The target was a Knr4/Smi1-like domain-containing protein, and the sequence used may represent only one of its domains.

Target sequence: MGNIEWKYADDSVTEEFVRKIGGLMGIKFPKDYIDCAKENHGANVMPYCMDVEGIERVFGSLLSFDKESSDYIVKDYYNYRATLPNGVVPFGVDPAGNLICFDYKEHEENPIVVFWEHEGAWEKEALMKSEGITAEEAEEVARENLFYIADNFTEFLNKLHD

Starting minibinder, 91 residues: LFKGLNKEEKERTEKRLKIVKEMARDSIEILEAGNLPKFTLLYSMLSGPKDELLRDFAIENYGSDEIFNPKYFNKEGAKERIEIMEDFLKL

Predicted starting complex, target first:
Amino acid sequence: MGNIEWKYADDSVTEEFVRKIGGLMGIKFPKDYIDCAKENHGANVMPYCMDVEGIERVFGSLLSFDKESSDYIVKDYYNYRATLPNGVVPFGVDPAGNLICFDYKEHEENPIVVFWEHEGAWEKEALMKSEGITAEEAEEVARENLFYIADNFTEFLNKLHD
Amino acid sequence: LFKGLNKEEKERTEKRLKIVKEMARDSIEILEAGNLPKFTLLYSMLSGPKDELLRDFAIENYGSDEIFNPKYFNKEGAKERIEIMEDFLKL
Repeated sequence: MGNIEWKYADDSVTEEFVRKIGGLMGIKFPKDYIDCAKENHGANVMPYCMDVEGIERVFGSLLSFDKESSDYIVKDYYNYRATLPNGVVPFGVDPAGNLICFDYKEHEENPIVVFWEHEGAWEKEALMKSEGITAEEAEEVARENLFYIADNFTEFLNKLHD
Repeated sequence: LFKGLNKEEKERTEKRLKIVKEMARDSIEILEAGNLPKFTLLYSMLSGPKDELLRDFAIENYGSDEIFNPKYFNKEGAKERIEIMEDFLKL
């Protein structure tokens, strides 16, 4: 059951720093994530398998709060912002470049955990131009790359397995 | 690896070195077991500063970091990767 080991974490940060970064990104991170990430950001996790739509996938690692990391959470958020649906904020990455995200849509204080598949995802502005659709329609298309994992961060961790 | 660093920079580098050494120990074990997919997974999750420490060591002591290029992750290279990482652990 849910025995999580975090390996290769970056240096710990304060809870206040994690909350500050969330504020810069326009969101409030859930408390269970903050408590974990302040100690374990940038780490790999064991066990690392998660099931997404009945398919076994690898979680990989938490995004890092170290701004010199290639997986710095602010950098990754803004790099993918044009492609990610509104209200979707990454907190983890798999080895293939897919993201594990909090989805705040209709869950402003208690985001659910979703998988974002990068393959086949289009920048929303480019989709609007090529398909002649509205911004609202492009958002709905962007959400087709989201797949439910868990109701919250703690439940997500409890679903990880060998 | 510590030349030219102030006190804070040395402390950060020492902490990163400990992390990369732990990863190197795990990687050696994985490669000795012949589990190339697991090695590739673990190595792909290195962040830039951590990856640089091992790669810089390889360049400085073996003249190249190419054995750590994922393009060349194969069974034939496992022995050389193990040897380099074993030397790295002596730092």

All structures and outcomes described here were computed predictions, not experimental measurements.

The site spanned strands and loops of the target. Binder helix 1 set Ile19, Glu22 and Met23 against target Tyr8, and Lys15 against target Asp11, while its Asp26 formed a salt bridge with target Lys7 and a hydrogen bond to Tyr8. On helix 2, Leu41 rested against target Tyr48, Val58 and Pro95, Leu42 against target Tyr8, and Met45 against target Gly60 and Pro95. Lys50, on helix 3, paired with target Asp10. Each round made replacements in the binder and compared the result with the running best.

## Round 1: Position 41

Leu41 to Phe was probably a neutral change for predicted binding. The ring kept leucine's contacts with target Tyr48, Val58 and Pro95 and also reached Gly60. The extra contact brought no evident benefit, and the starting design remained the running best.

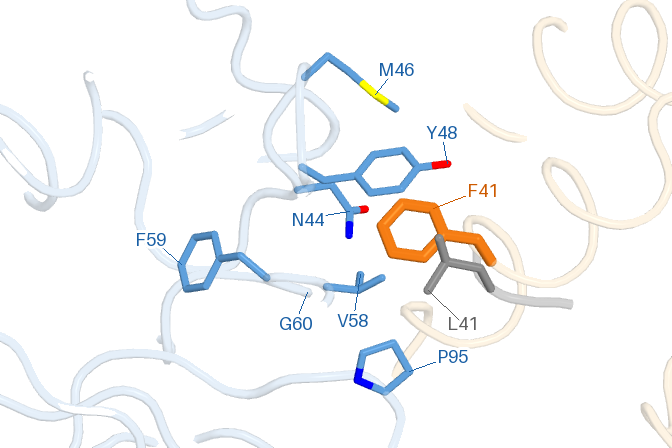
Leu41 to Phe near target Tyr48, Val58, Gly60 and Pro95, with the old side chain gray, the new one orange and target residues blue. Throughout, dashed lines are the polar contacts of just the one model drawn; the text follows the consensus of the predictions, so the two can differ.

## Round 2: Positions 22, 42 and 47

Glu22 to Arg, Leu42 to Thr and Ser47 to Tyr together appeared detrimental to modelled binding. Glu22 and Leu42 had both leaned on target Tyr8, whereas Ser47, in a loop, had no consistent partner. The variant could not be placed reliably on the target and was dropped. Disturbed packing around Tyr8 was one possible cause.

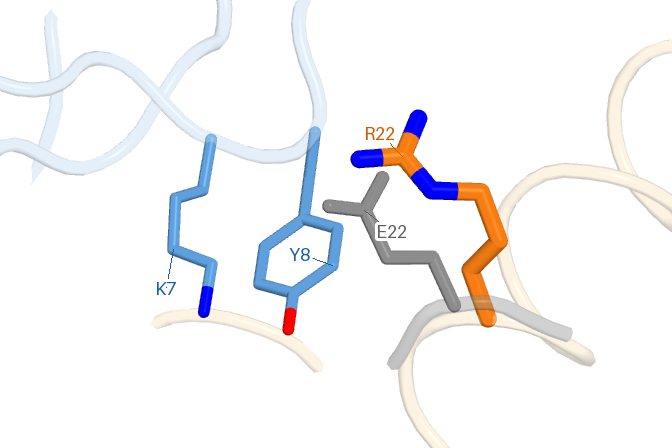
Glu22 to Arg beside target Lys7 and Tyr8.

## Round 3: Positions 19, 23 and 48

When introduced into this binder, Ile19 to Phe, Met23 to Val and Gly48 to Leu were predicted to impair binding. Ile19 and Met23 had lain against target Tyr8, and Gly48, on helix 3, had grazed target Ser70. No dependable arrangement emerged, and the set was discarded. Reshaping the surface facing Tyr8 may have spoiled the fit, although added bulk at position 48 could also have contributed.

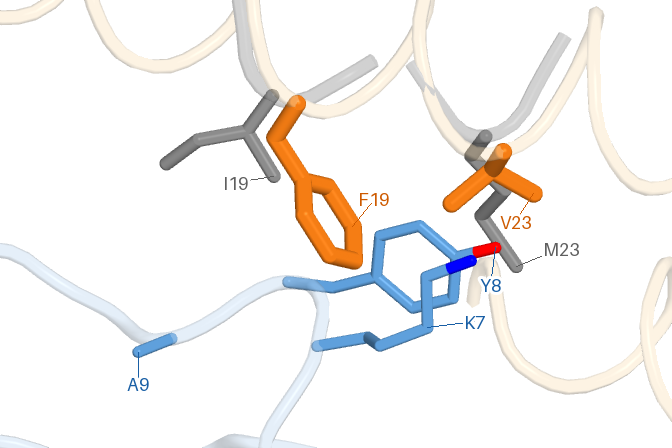
Ile19 to Phe and Met23 to Val, overlaid on the earlier pose near target Lys7, Tyr8 and Ala9.

## Round 4: Positions 26, 45 and 48

For Asp26 to Val, Met45 to His and Gly48 to His, the prediction was a worse binder, and none was kept. Valine could not reproduce aspartate's bonds to target Lys7 and Tyr8. The histidines put polar rings where methionine had met target Gly60 and Pro95 and where glycine had brushed target Ser70. The complex was uncertain, and these effects could not be separated.

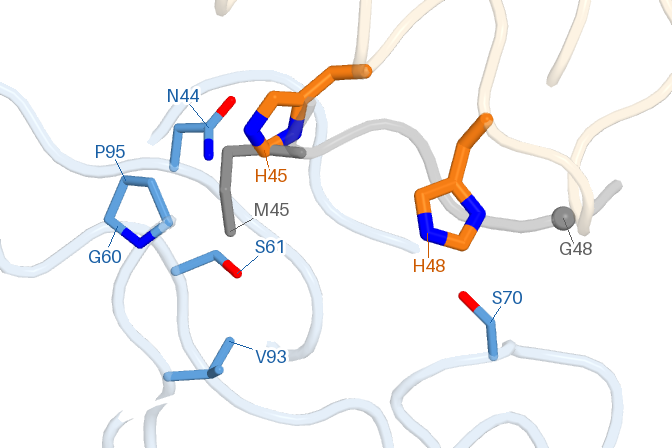
Met45 to His and Gly48 to His, overlaid on the earlier pose near target Gly60, Ser70 and Pro95.

## Round 5: Positions 15, 16 and 48

Lys15 to Phe, Arg16 to Lys and Gly48 to Leu appeared harmful to predicted binding. Lys15 had rested on target Asp11, while Arg16 and Gly48 had only skimmed target Glu68 and Ser70, respectively. Losing a positive charge beside Asp11 may have mattered, but there was no trustworthy structure to support this. The starting design stayed in place.

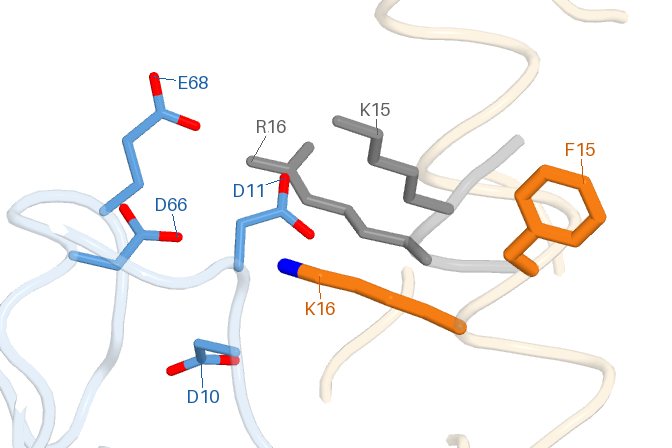
Lys15 to Phe and Arg16 to Lys, overlaid on the earlier pose near target Asp11 and Glu68.

## Round 6: Position 50

Introduced alone, Lys50 to Leu weakened computed binding and was rejected. Lysine had donated a hydrogen bond to the backbone of target Tyr8 and formed a salt bridge with target Asp10. Leucine could do neither, which plausibly explained why the binder no longer had a well-defined placement.

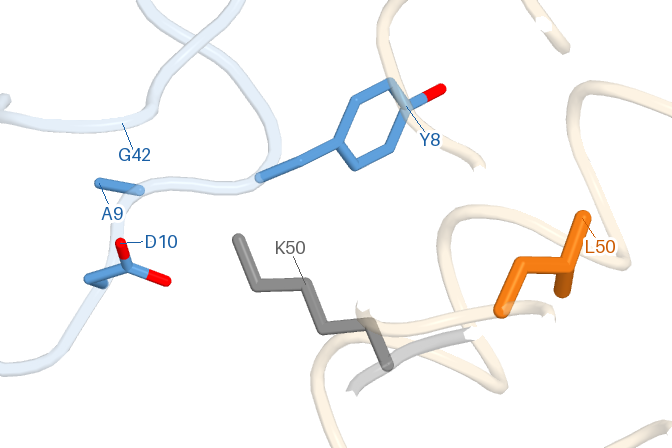
Lys50 to Leu, overlaid on the earlier pose near target Tyr8, Asp10 and Gly42.

## Round 7: Position 12

Arg12 to Tyr gave what was predicted to be a better binder. Arginine, on helix 1, had made no lasting contact, whereas tyrosine hydrogen-bonded to target Asp66 and lay against both Asp66 and Glu68. Binder Asp26 also gained packing with target Tyr8. A rigid ring tipped with a hydroxyl apparently suited this acidic loop better than a flexible positive side chain. The variant became the running best.

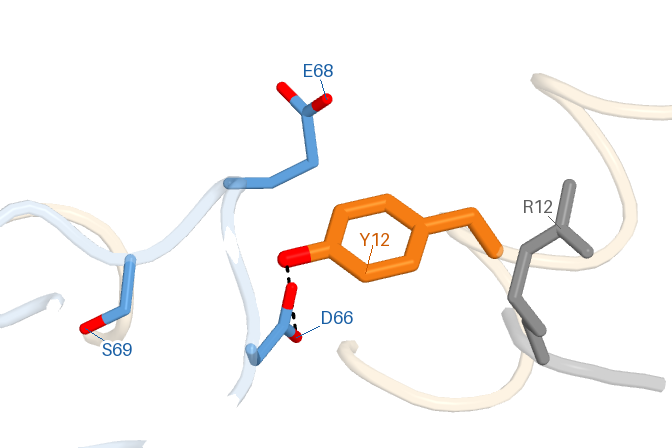
Arg12 to Tyr beside target Asp66, Glu68 and Ser69.

## Round 8: Positions 16, 48 and 51

Arg16 to Leu, Gly48 to Glu and Asp51 to Arg appeared highly beneficial to predicted binding. Where glycine had grazed target Ser70, Glu48 made a backbone hydrogen bond to target Asp71. Positions 16 and 51 had no stable contact before or after.

Elsewhere, binder Tyr12 reached target Ser69, binder Asp26 and Leu42 lost their packing with target Tyr8, and binder Glu8 and Glu9 approached the similarly charged target Glu68. These shifts suggested that the binder had settled differently, but no single replacement could be credited. All three entered the running best.

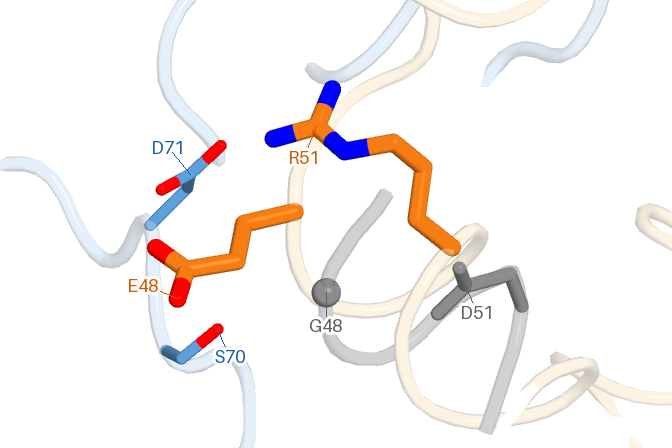
Gly48 to Glu and Asp51 to Arg, with target Ser70 and Asp71.

## Round 9: Positions 8, 45 and 48

When introduced together, Glu8 to Lys, Met45 to Phe and Glu48 to Leu greatly impaired modelled binding and were dropped. Position 8 merely exchanged one like-charged neighbour, target Glu68, for another, target Lys67. Met45 had by now come to lie against target Asn44, Tyr48 and Val58, with a backbone hydrogen bond to Asn44. Phenylalanine kept that bond but traded packing with Asn44 for Pro95. Leu48 scarcely reached target Asp71, and binder Leu41 lost target Val58, so poorer seating of helices 2 and 3 seemed a likely cause.

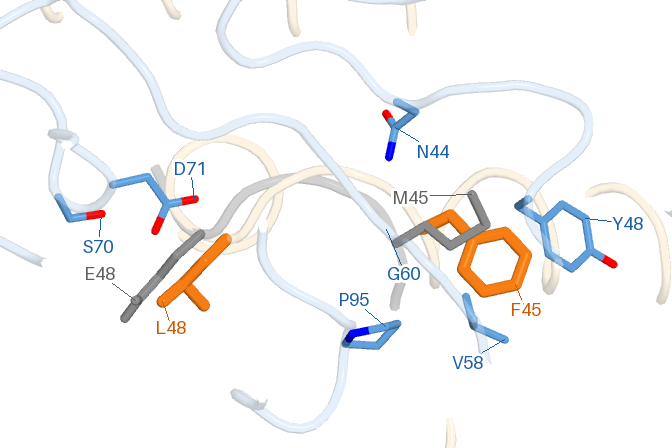
Met45 to Phe and Glu48 to Leu among target Asn44, Tyr48, Val58, Asp71 and Pro95.

## Round 10: Position 41

Leu41 to Phe, tried on the current running best, was predicted to be a much worse binder. The ring touched target Tyr48 but not Val58, and binder Glu48 lost its backbone bond to target Asp71. Since the same replacement had been neutral in round 1, the rearranged interface probably had less tolerance for its bulk. Leucine was retained.

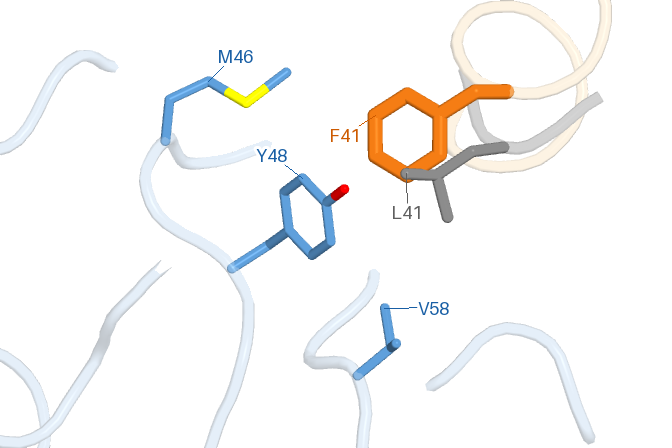
Leu41 to Phe beside target Met46, Tyr48 and Val58.

## Round 11: Position 15

Lys15 to Leu appeared severely detrimental to computed binding. In the running best, lysine both lay against target Asp11 and formed a salt bridge with it. Leucine offered no charge to the carboxylate, and the variant found no convincing orientation. This pointed to the importance of the ion pair, and lysine stayed.

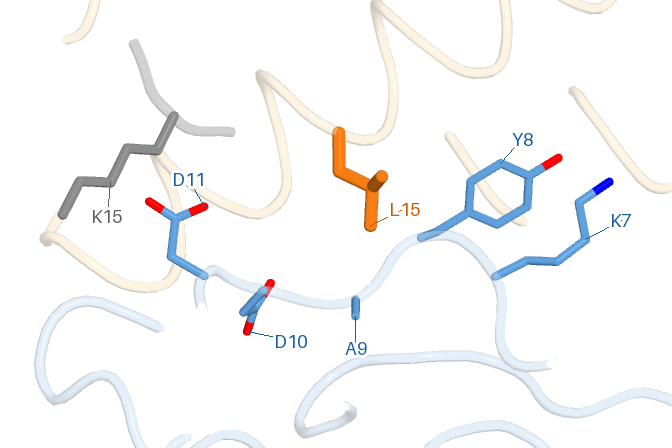
Lys15 to Leu, overlaid on the earlier pose near target Asp10 and Asp11.

## Round 12: Position 45

When placed in this binder, Met45 to Ile sharply reduced predicted binding and was not kept. Isoleucine preserved the contacts with target Asn44 but met target Met46 instead of Tyr48 and Val58. Binder Leu42 regained target Tyr8, while binder Leu41 lost target Val58 and binder Glu48 lost its bond to target Asp71. The shorter, branched side chain apparently lacked methionine's reach and flexibility.

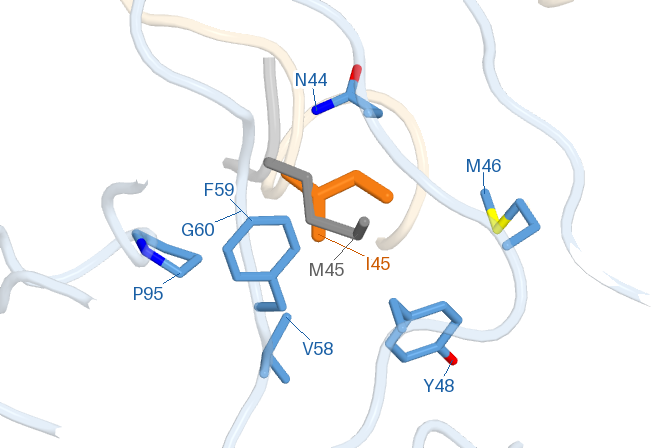
Met45 to Ile among target Asn44, Met46, Tyr48 and Val58.

## Round 13: Position 81

For Arg81 to Gln, the prediction was a better binder, which became the running best. Neither residue at this helix 4 position engaged the target consistently. Binder Glu8 no longer sat close to target Glu68, perhaps easing repulsion, but direct contacts did not explain the gain.

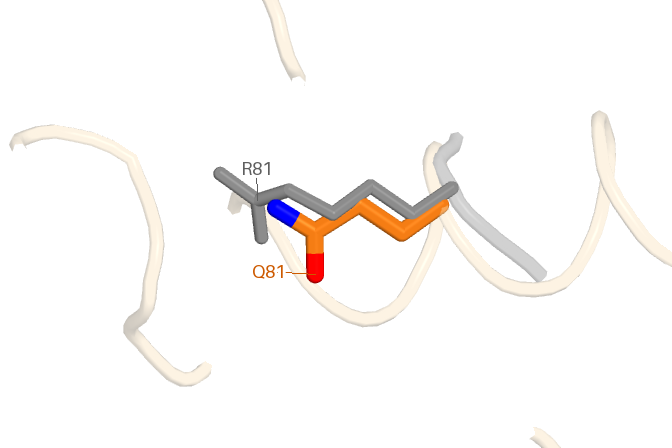
Arg81 to Gln, with no target residue near enough to be drawn.

## Round 14: Position 50

Lys50 to Ala appeared very damaging to modelled binding and was discarded. Lysine had hydrogen-bonded to the backbones of target Tyr8 and Gly42 while pairing with target Asp10, and without it the complex was poorly defined. As both leucine and alanine had fallen short, the charged amino group was probably what this position required.

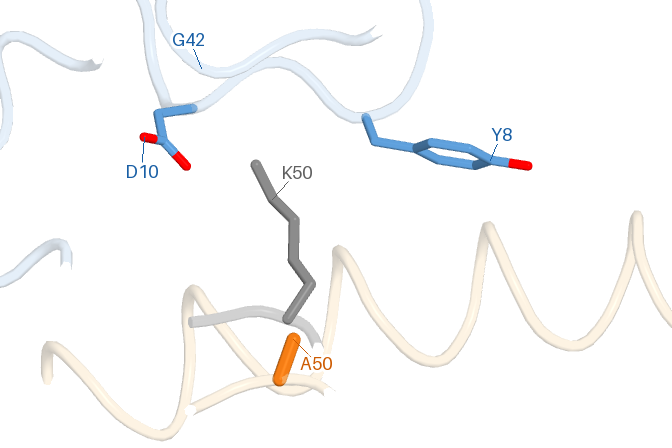
Lys50 to Ala near target Tyr8, Asp10 and Gly42.

## Round 15: Position 46

When introduced into the running best, Leu46 to Phe had no appreciable effect on predicted binding. Either side chain at this loop position rested against target Tyr8, suggesting room for both shapes. A new hydrogen bond between binder Glu52 and target Ser70 brought no clear advantage, and leucine remained.

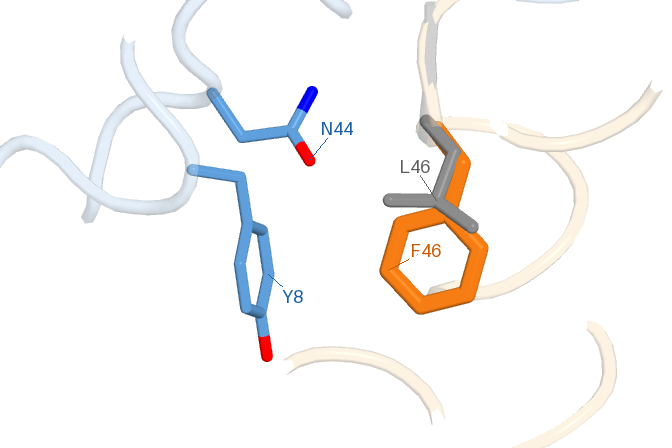
Leu46 to Phe beside target Tyr8 and Asn44.

## Round 16: Position 19

Ile19 to Phe yielded a far worse binder in the prediction and was rejected. Isoleucine had fitted against target Tyr8, whereas the variant could not be positioned with any certainty. The larger ring may have crowded Tyr8, an interpretation also consistent with round 3.

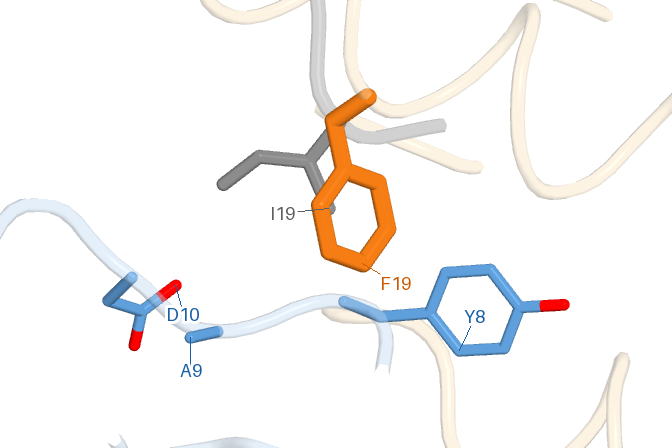
Ile19 to Phe near target Tyr8, Ala9 and Asp10.

## The resulting design

The overall best was the design from round 13, carrying Arg12 to Tyr, Arg16 to Leu, Gly48 to Glu, Asp51 to Arg and Arg81 to Gln. It was predicted to bind far better than the start, through a confidently modelled interface.

Final sequence: LFKGLNKEEKEYTEKLLKIVKEMARDSIEILEAGNLPKFTLLYSMLSEPKRELLRDFAIENYGSDEIFNPKYFNKEGAKEQIEIMEDFLKL

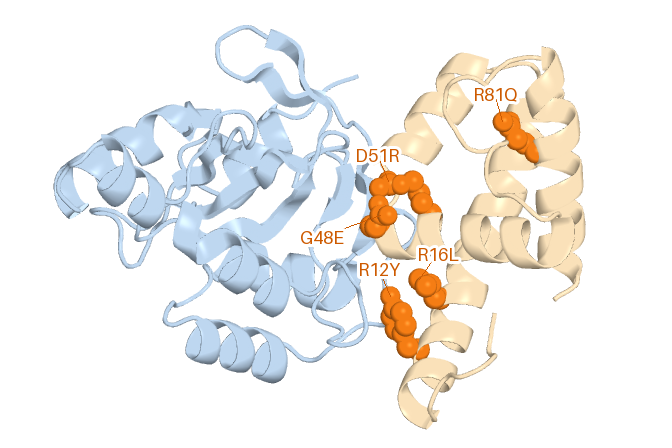
The final complex, with the target pale blue, the binder pale orange and side chains that differ from the start as orange spheres.

The predictions favored lysines at binder positions 15 and 50, facing target Asp11 and Asp10, and a tyrosine at position 12 against the target loop bearing Asp66, Glu68 and Ser69. Target Tyr8 was best met by a compact aliphatic residue at position 19, accompanied by binder Glu22, Met23, Asp26 and either leucine or phenylalanine at 46. Against target Tyr48 and Val58, the preferred binder residues were Leu41 and the flexible Met45. Binder Glu48, with its backbone bond to target Asp71, was favored as part of a set with Leu16 and Arg51, while Gln81 helped from outside the interface.

The predictions argued against exchanging either lysine for a nonpolar residue, shortening Met45 to isoleucine, and placing phenylalanine at position 19 or, once the interface had shifted, at position 41.